# Nanobody mutations against a deazaflavin-dependent oxidoreductase

The target is a deazaflavin-dependent oxidoreductase of the nitroreductase family, from the Terrabacteria group of bacteria.

Target sequence: MSVDDAVARALDIGPESSPVERTIDITTLGRRSGIPRRIEVWLHRVDGRWYLTGMPVHRDWYANLQANPRFVVHLKHGVTADLPATARPVDEPTRRRVITAVLDLQNQPEIAARVGGHQDLDEWLARSPLVEVVFDNRGEG

The binder is a nanobody, starting from this sequence: QVQLQESGGGLVQAGGSLRLSCAASGSLGGDYAMGWYRQAPGKQREFVAISDREDTDYAGSVKGRFTISRDNAKNTVYLQMNSLEPEDTAVYYCNVRTARQQYWGQGTQVTVSA

The predicted pose of the binder on its target:
């Protein structure tokens, strides 16, 4: 399997994907420091697009991306690859659709048990971070 | 593992005040939010207040009457409840929320008599 095929496979996240298959790292630039910061997050795919989100709490990675939307996605399960990406804001109708889909996954019994119980949709809509991940296209030719 | 211990509930007359406390034990490490929820008989648990770094937020029904505060050195969150009304009667739950999971206390009863 080529590296490009392995990358495409790793990004082909769906409802059947395991927690491990969803797990990536990202590197963002610190909002105030400019220092690269690498953290672990889940990658989500909804309607063919990729997203980062999480618990409805303050997250430094989200604040960093609001200040500088360019970052790197690091694949680390099944393939190792560093993918330049840009964070794009999500409009309100898409935010509702995406967060609803994410919570359909998060509120499944096995996952809910791991995260401390039921996740409330209204709280996530009000306070969860959300960006679309756009993988940089290397050219228009 | 994180454990939450709530205190400060009780019976109070309408117009009175109570102060709830919730101490988190265990290592929480980095950033976490602490907050309060409540559940009245026959109702779903509802949001009351949250403290997340320097940000605070309140349910509309308690805004101006309740104040959330934190002592990060003690991993403790407080809820000062003033001008209590019978409609504030509920079990109040402490909530701690990290990047990966949330934790709930066992709850403390607040009863506001007319």
């Amino acid at each position: 399997m080529s590296v490009d095929d392995a990358v495409a496979r790793a990004l082909d996240i769906g409802p059947e994907s395991s927690p491990v298959e969803r797990t990536i790292d990202i590197t963002t630039l610190g909002r105030r420091s400019g220092i690269p910061r690498r953290i672990e997050v889940w990658l989500h795919r909804v309607d063919g697009r990729w997203y980062l989100t999480g618990m409805p709490v303050h997250r430094d990675w989200y604040a960093n991306l609001q200040a500088n939307p360019r970052f790197v996605v690091h694949l680390k399960h099944g393939v190792t690859a560093d993918l330049p990406a840009t964070a794009r804001p999500v409009d309100e109708p898409t935010r509702r659709r995406v967060i609803t889909a994410v919570l359909d996954l998060q509120n499944q019994p096995e996952i809910a048990a791991r995260v401390g119980g039921h996740q409330d949709l209204d709280e996530w809509l009000a306070r969860s971070p959300l960006v679309e991940v756009v993988f940089d296209n290397r050219g228009e030719g | 593992q994180v454990q939450l211990q709530e205190s400060g509930g009780g019976l109070v007359q309408a117009g009175g005040s109570l102060r709830l406390s919730c101490a988190a034990s265990g290592s929480l490490g980095g950033d976490y939010a602490m907050g309060w929820y409540r559940q009245a008989p026959g109702k779903q648990r509802e949001f009351v207040a949250i403290s997340d770094r320097e940000d605070t937020d309140y349910a509309g029904s308690v805004k101006g009457r309740f104040t959330i505060s934190r002592d990060n050195a003690k991993n403790t969150v407080y809820l000062q409840m003033n001008s209590l009304e019978p409609e504030d009667t509920a079990v109040y739950y402490c909530n701690v929320r990290t990047a990966r999971q949330q934790y709930w206390g066992q709850g403390t009863q607040v009863t506001v008599s007319a």

The site on the target takes in a loop from M55 to R59 and the helical D60 just after it, a stretch from R114 to Q119 that passes from helix into loop, the helical residues E123 and R127, and E40 on a strand. Both chains are numbered sequentially, so nanobody positions follow no antibody numbering scheme.

All structures and binding outcomes here are computed, and none has been measured. Each variant is built on and compared with the template, meaning the best design so far.

## R97E

In the binder's CDR3, R97 lies against target P56 and V57 and forms a salt bridge with E123, although it also sits near the like-charged R127. Basically, R97E pushes predicted binding downward.

The variant cannot be placed on the target with confidence. Glutamate might suit R127, but it would face E123 with a like charge, and the salt bridge is probably the more important of the two interactions. The starting design remains the template.

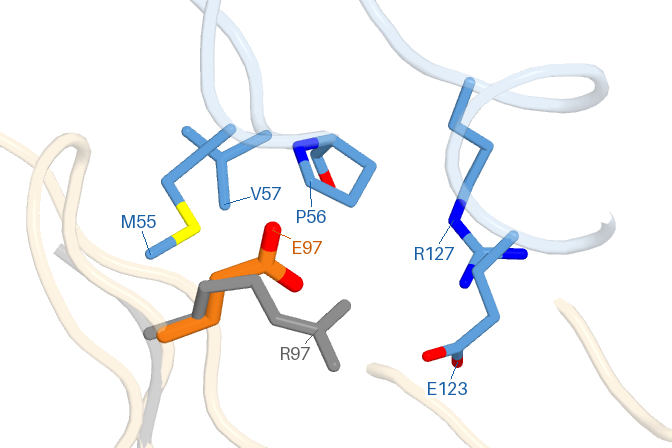
R97E overlaid on the template's pose near target P56, V57, E123 and R127, with the old side chain in gray, the new one in orange and target residues in blue. These views use one predicted model apiece and draw its polar contacts as dashes; a bond that most other predictions lack is treated as absent in the text.

## D52V, D57E and T98N

Binder D52, in CDR2, rests on target H58 and hydrogen-bonds to its backbone. Binder D57, also in CDR2, only grazes target R127, and T98 in CDR3 brushes target M55 and V57. Introduced into the template, these mutations produce a large predicted loss in binding.

No reliable pose emerges, and the set is dropped. Valine's side chain cannot hydrogen-bond, which makes D52V a suspect, but the other mutations could contribute too.

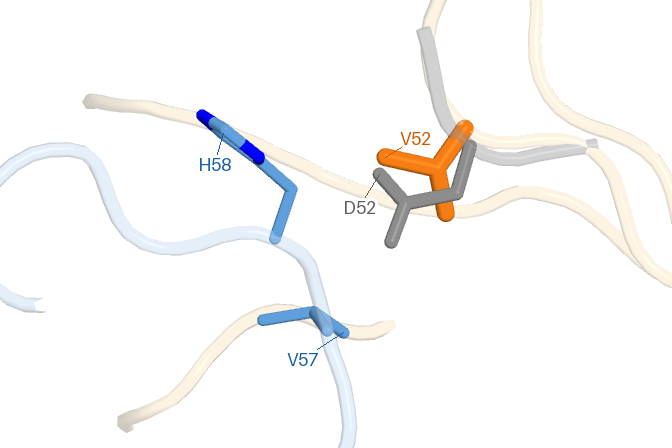
D52V overlaid on the template's pose beside target V57 and H58.

## A33H, I50T and Q102F

Binder A33, in CDR1, sits against target V57, while I50 in CDR2 scarcely reaches R127. Q102 in CDR3 makes a main-chain hydrogen bond with target V115, hydrogen-bonds to the backbones of G116 and H118, and leans on G116. As far as predicted binding goes, this combination is strongly detrimental.

The binding mode becomes uncertain. Phenylalanine cannot reproduce glutamine's side-chain hydrogen bonds, and histidine may be too large for the alanine's place, though neither effect is isolated. The template is unchanged.

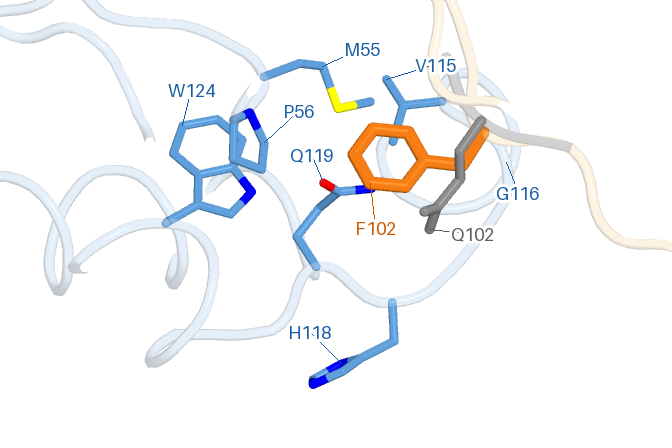
Q102F overlaid on the template's pose among target residues including V115, G116 and H118.

## D31V, I50W and D52M

Binder D31, in CDR1, lies near the like-charged target D60. I50 is at the margin of R127, and D52 holds the H58 backbone. Basically, the three mutations together push predicted binding far downward.

There is no trustworthy complex to inspect. Any relief from removing the charge at 31 is presumably outweighed by the lost hydrogen bond at 52, the bulk added at 50, or both. None is carried forward.

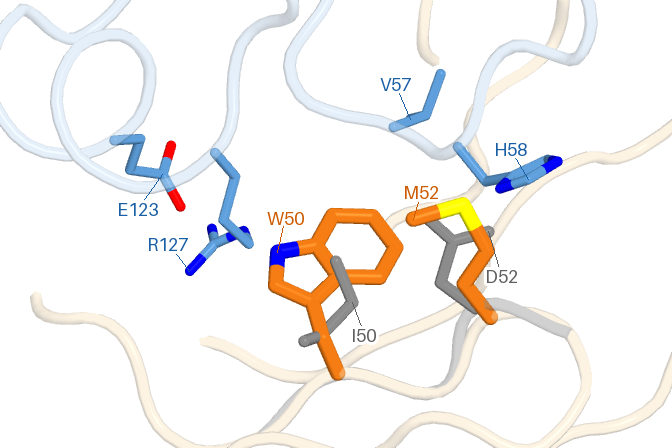
D52M and I50W overlaid on the template's pose, with target V57, H58, E123 and R127.

## D52I

Here binder D52, with its packing and hydrogen bond at target H58, is the only residue changed. Introduced into the template, D52I produces a large loss in computed binding.

The variant finds no convincing pose, and this time the cause lies at one position. An aspartate carboxylate is well suited to accepting a hydrogen bond from a backbone amide, whereas isoleucine offers only hydrocarbon. The same loss could account for the variants carrying valine and methionine here. D52 stays.

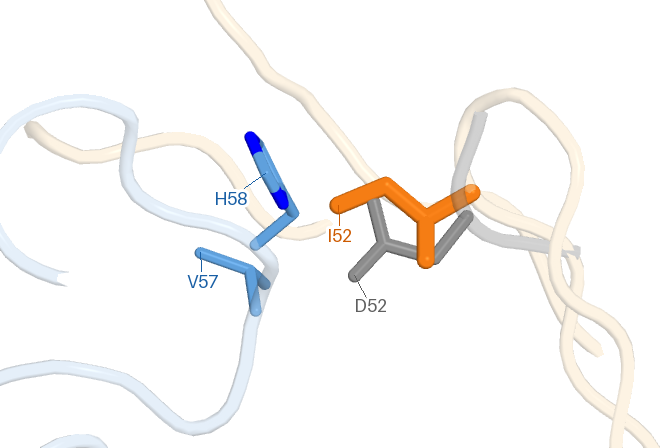
D52I overlaid on the template's pose next to target V57 and H58.

## R53P

Binder R53, in CDR2, packs against and hydrogen-bonds to target H58, and forms a salt bridge with D60. As far as binding the target goes, R53P is predicted to be detrimental.

Its placement on the target is doubtful. Proline has neither the reach nor the charge for arginine's interactions, and its ring may also distort the loop. The template keeps R53.

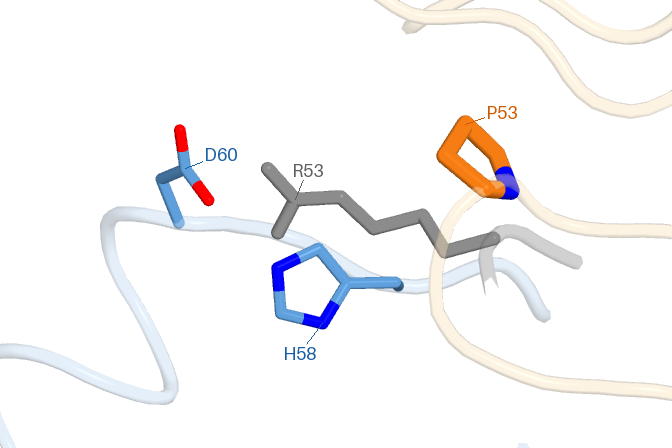
R53P with target H58 and D60.

## R53Q

The same binder arginine, spanning target H58 and D60, now becomes glutamine. Basically, R53Q pushes modelled binding downward.

Again the pose is unresolved, and the mutation is set aside. Glutamine is flexible and can hydrogen-bond, so proline's rigidity is not needed to explain a loss here. Both replacements are shorter and uncharged, which suggests that a positive charge reaching D60 is what matters.

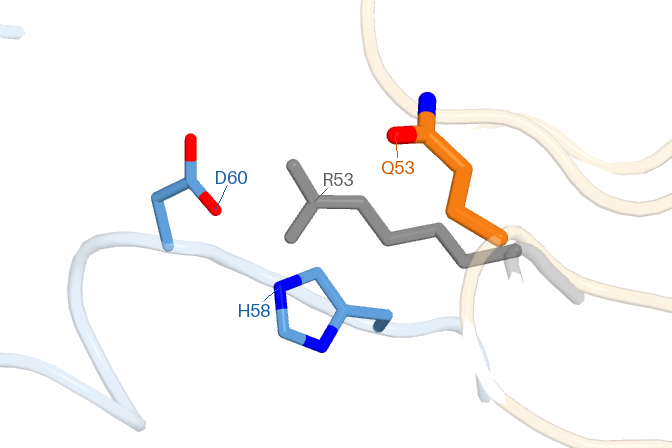
R53Q overlaid on the template's pose near target H58 and D60.

## T98I

Binder T98 makes only glancing contact with target M55 and V57. Introduced into the template, T98I produces a large drop in predicted binding.

No dependable pose is found, and such slight contacts do not explain the result. Threonine may help shape CDR3, which would also fit the loss in the variant carrying T98N, but that is conjecture. T98 is retained.

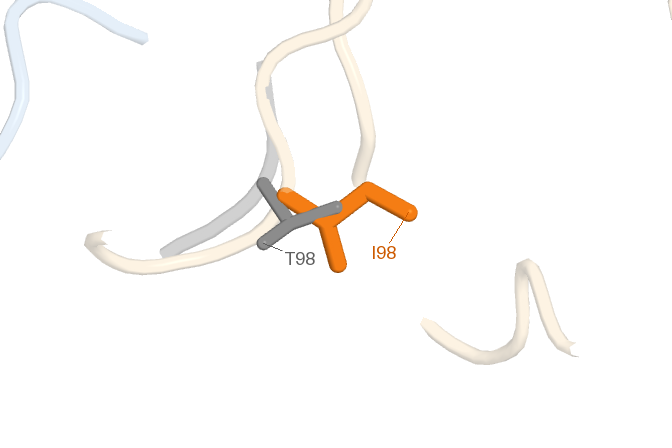
T98I overlaid on the template's pose, with no target residue close enough to be drawn.

## Q101K

Binder Q101, in CDR3, rests against target V115. As far as predicted binding goes, Q101K is beneficial.

Lysine keeps the V115 contact and also lies against G116. No salt bridge appears, so the gain plausibly comes from the longer aliphatic chain covering more of this stretch. The Q101K design becomes the template.

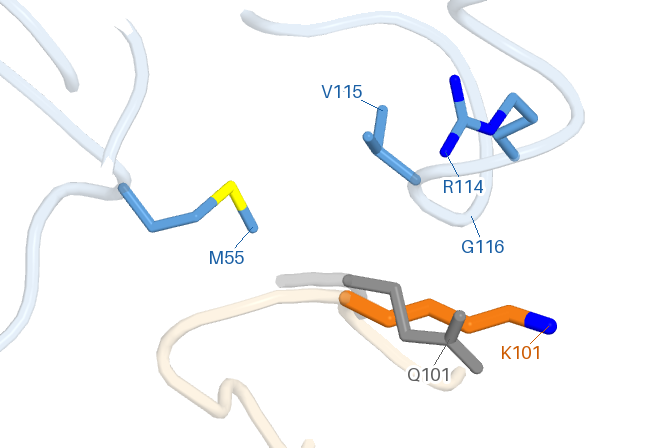
Q101K with target M55, R114, V115 and G116.

## D57W

Binder D57 is just within reach of target R127 and forms no salt bridge with it. Basically, D57W pushes predicted binding upward.

The tryptophan packs against R127. A broad indole ring is a good partner for arginine, offering surface for the aliphatic stem and possibly a cation–π interaction. Hydrogen bonds also appear elsewhere, from the binder's A99 backbone to target R59 and from framework W104 to the target's G116 backbone, so the whole nanobody may be seated a little differently. D57W joins Q101K in the template.

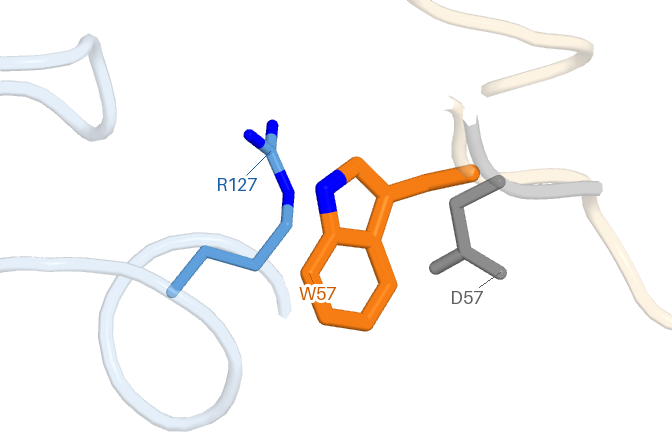
D57W beside target R127.

## Y32F, A33L and I50Q

In this template, the binder's CDR1 residues Y32 and A33 only skim target V57, and I50 does the same at R127. Introduced together, the mutations produce a large loss in predicted binding.

The complex is no longer confidently defined, and the light contacts offer little explanation. Crowding by leucine at 33 or a disturbance of the nanobody's own packing is possible, but the contributions cannot be separated. The template stands.

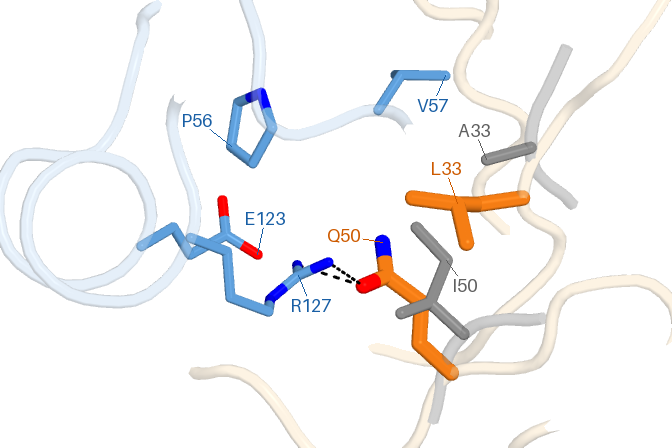
A33L and I50Q with target P56, V57, E123 and R127.

## D52F, R53S and R100V

Binder D52 now contacts target V57 as well as H58, whose backbone it still hydrogen-bonds. R53 engages H58 and D60, and R100 in CDR3 forms a salt bridge with target E40. As far as computed binding goes, this set is severely detrimental.

The variant has no credible pose and is discarded. It removes the side chains that bond to H58, D60 and E40 all at once. Since single mutations at 52 and 53 already cost predicted binding, the result says little about R100 itself.

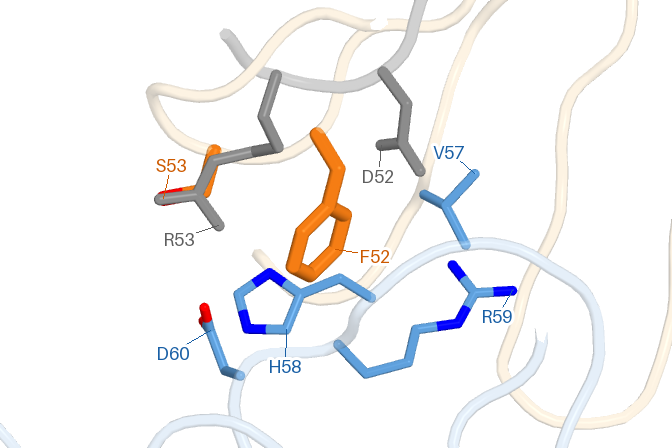
D52F and R53S with target V57, H58, R59 and D60.

## D31E, R97K and A99P

Binder D31 still sits near the like-charged target D60. R97 packs along target M55, P56 and V57, hydrogen-bonds to the P56 backbone and pairs with E123, with R127 close by. A99 rests on target R59 and hydrogen-bonds to it through its own backbone. Basically, these mutations push predicted binding far upward.

E31 packs against R59 and D60 and hydrogen-bonds to the D60 backbone, although the like charges remain close. K97 keeps the P56 packing and the E123 salt bridge, gives up arginine's other contacts, and is no longer close to R127's charge. P99 stays against R59 without the hydrogen bond.

Longer reach at 31, less repulsion at 97 and a stiffer CDR3 could each help, but none can be credited alone. All three enter the template.

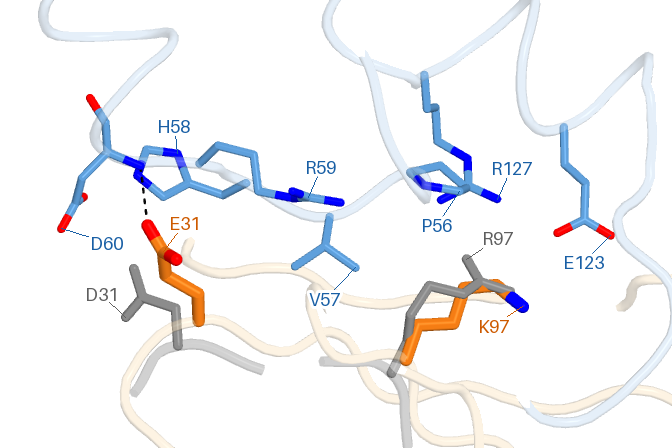
R97K and D31E with target residues including P56, R59, D60, E123 and R127.

## E31K

Binder E31 lies against target R59 and D60 and bonds to the D60 backbone, despite sharing that residue's charge. Introduced into the template, E31K produces a loss in predicted binding.

Lysine does form a salt bridge with D60, and binder P99 gains contact with target V57 and a backbone hydrogen bond to R59. But position 31 loses its packing and its hydrogen bond. That close fit seems to be worth more than the new ion pair, and the neighboring R59 may also disfavor a positive charge. E31 is kept.

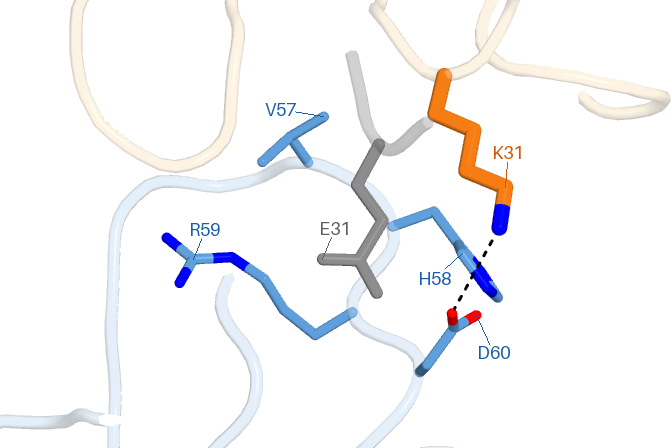
E31K with target V57, H58, R59 and D60.

## I50G, K97E and P99I

Binder I50 now packs against target R127, K97 contacts P56 and pairs with E123, and P99 rests on R59. As far as binding the target goes, the combination is predicted to be highly detrimental.

The nanobody cannot be positioned with any assurance. Glutamate at 97 would again oppose E123, as in R97E, while glycine strips the side chain from 50 and isoleucine removes proline's constraint on CDR3. Their shares of the loss are unknown, and none is adopted.

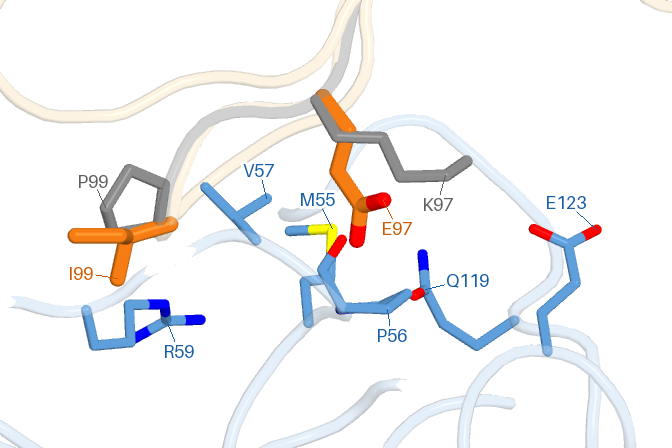
K97E and P99I overlaid on the template's pose, with target residues including P56, R59 and E123.

## The resulting design

The best design overall carries D31E, D57W, R97K, A99P and Q101K. It is predicted to bind far better than the starting nanobody, and its interface is modelled with confidence.

Final sequence: QVQLQESGGGLVQAGGSLRLSCAASGSLGGEYAMGWYRQAPGKQREFVAISDREDTWYAGSVKGRFTISRDNAKNTVYLQMNSLEPEDTAVYYCNVKTPRKQYWGQGTQVTVSA

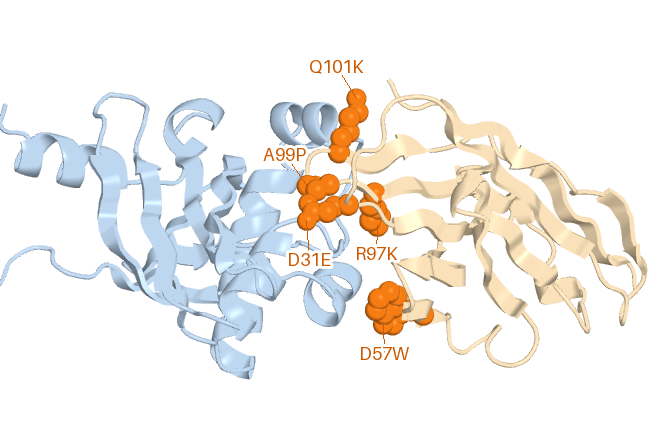
The whole final complex, with the target in pale blue, the binder in pale orange and the side chains that differ from the start as orange spheres.

## What this target wants from a binder

The predictions favor a polar grip on the target's V57 to D60 segment. Binder position 52 suits an aspartate that bonds to the H58 backbone, and 53 an arginine that spans H58 and D60. At 31, a glutamate that packs closely and reaches the D60 backbone is preferred to a lysine that merely complements the charge. Position 97 calls for a positive side chain facing target E123, with lysine and a proline at 99 favored as part of the combination that includes E31.

Added packing is favored from tryptophan at binder 57 against target R127, and from lysine at 101 along target V115 and G116. The modelled interface also includes binder Y37 on target E123, I50 on R127, R100 paired with E40, and Q102 and W104 bonding to the target backbone around G116, although no variant tests these individually.

The predictions argue against hydrophobic residues at binder 52, uncharged ones at 53, glutamate at 97 and isoleucine at 98. Every combination that alters 33 or 50 also fares badly, so even lightly contacting positions deserve to be changed one at a time.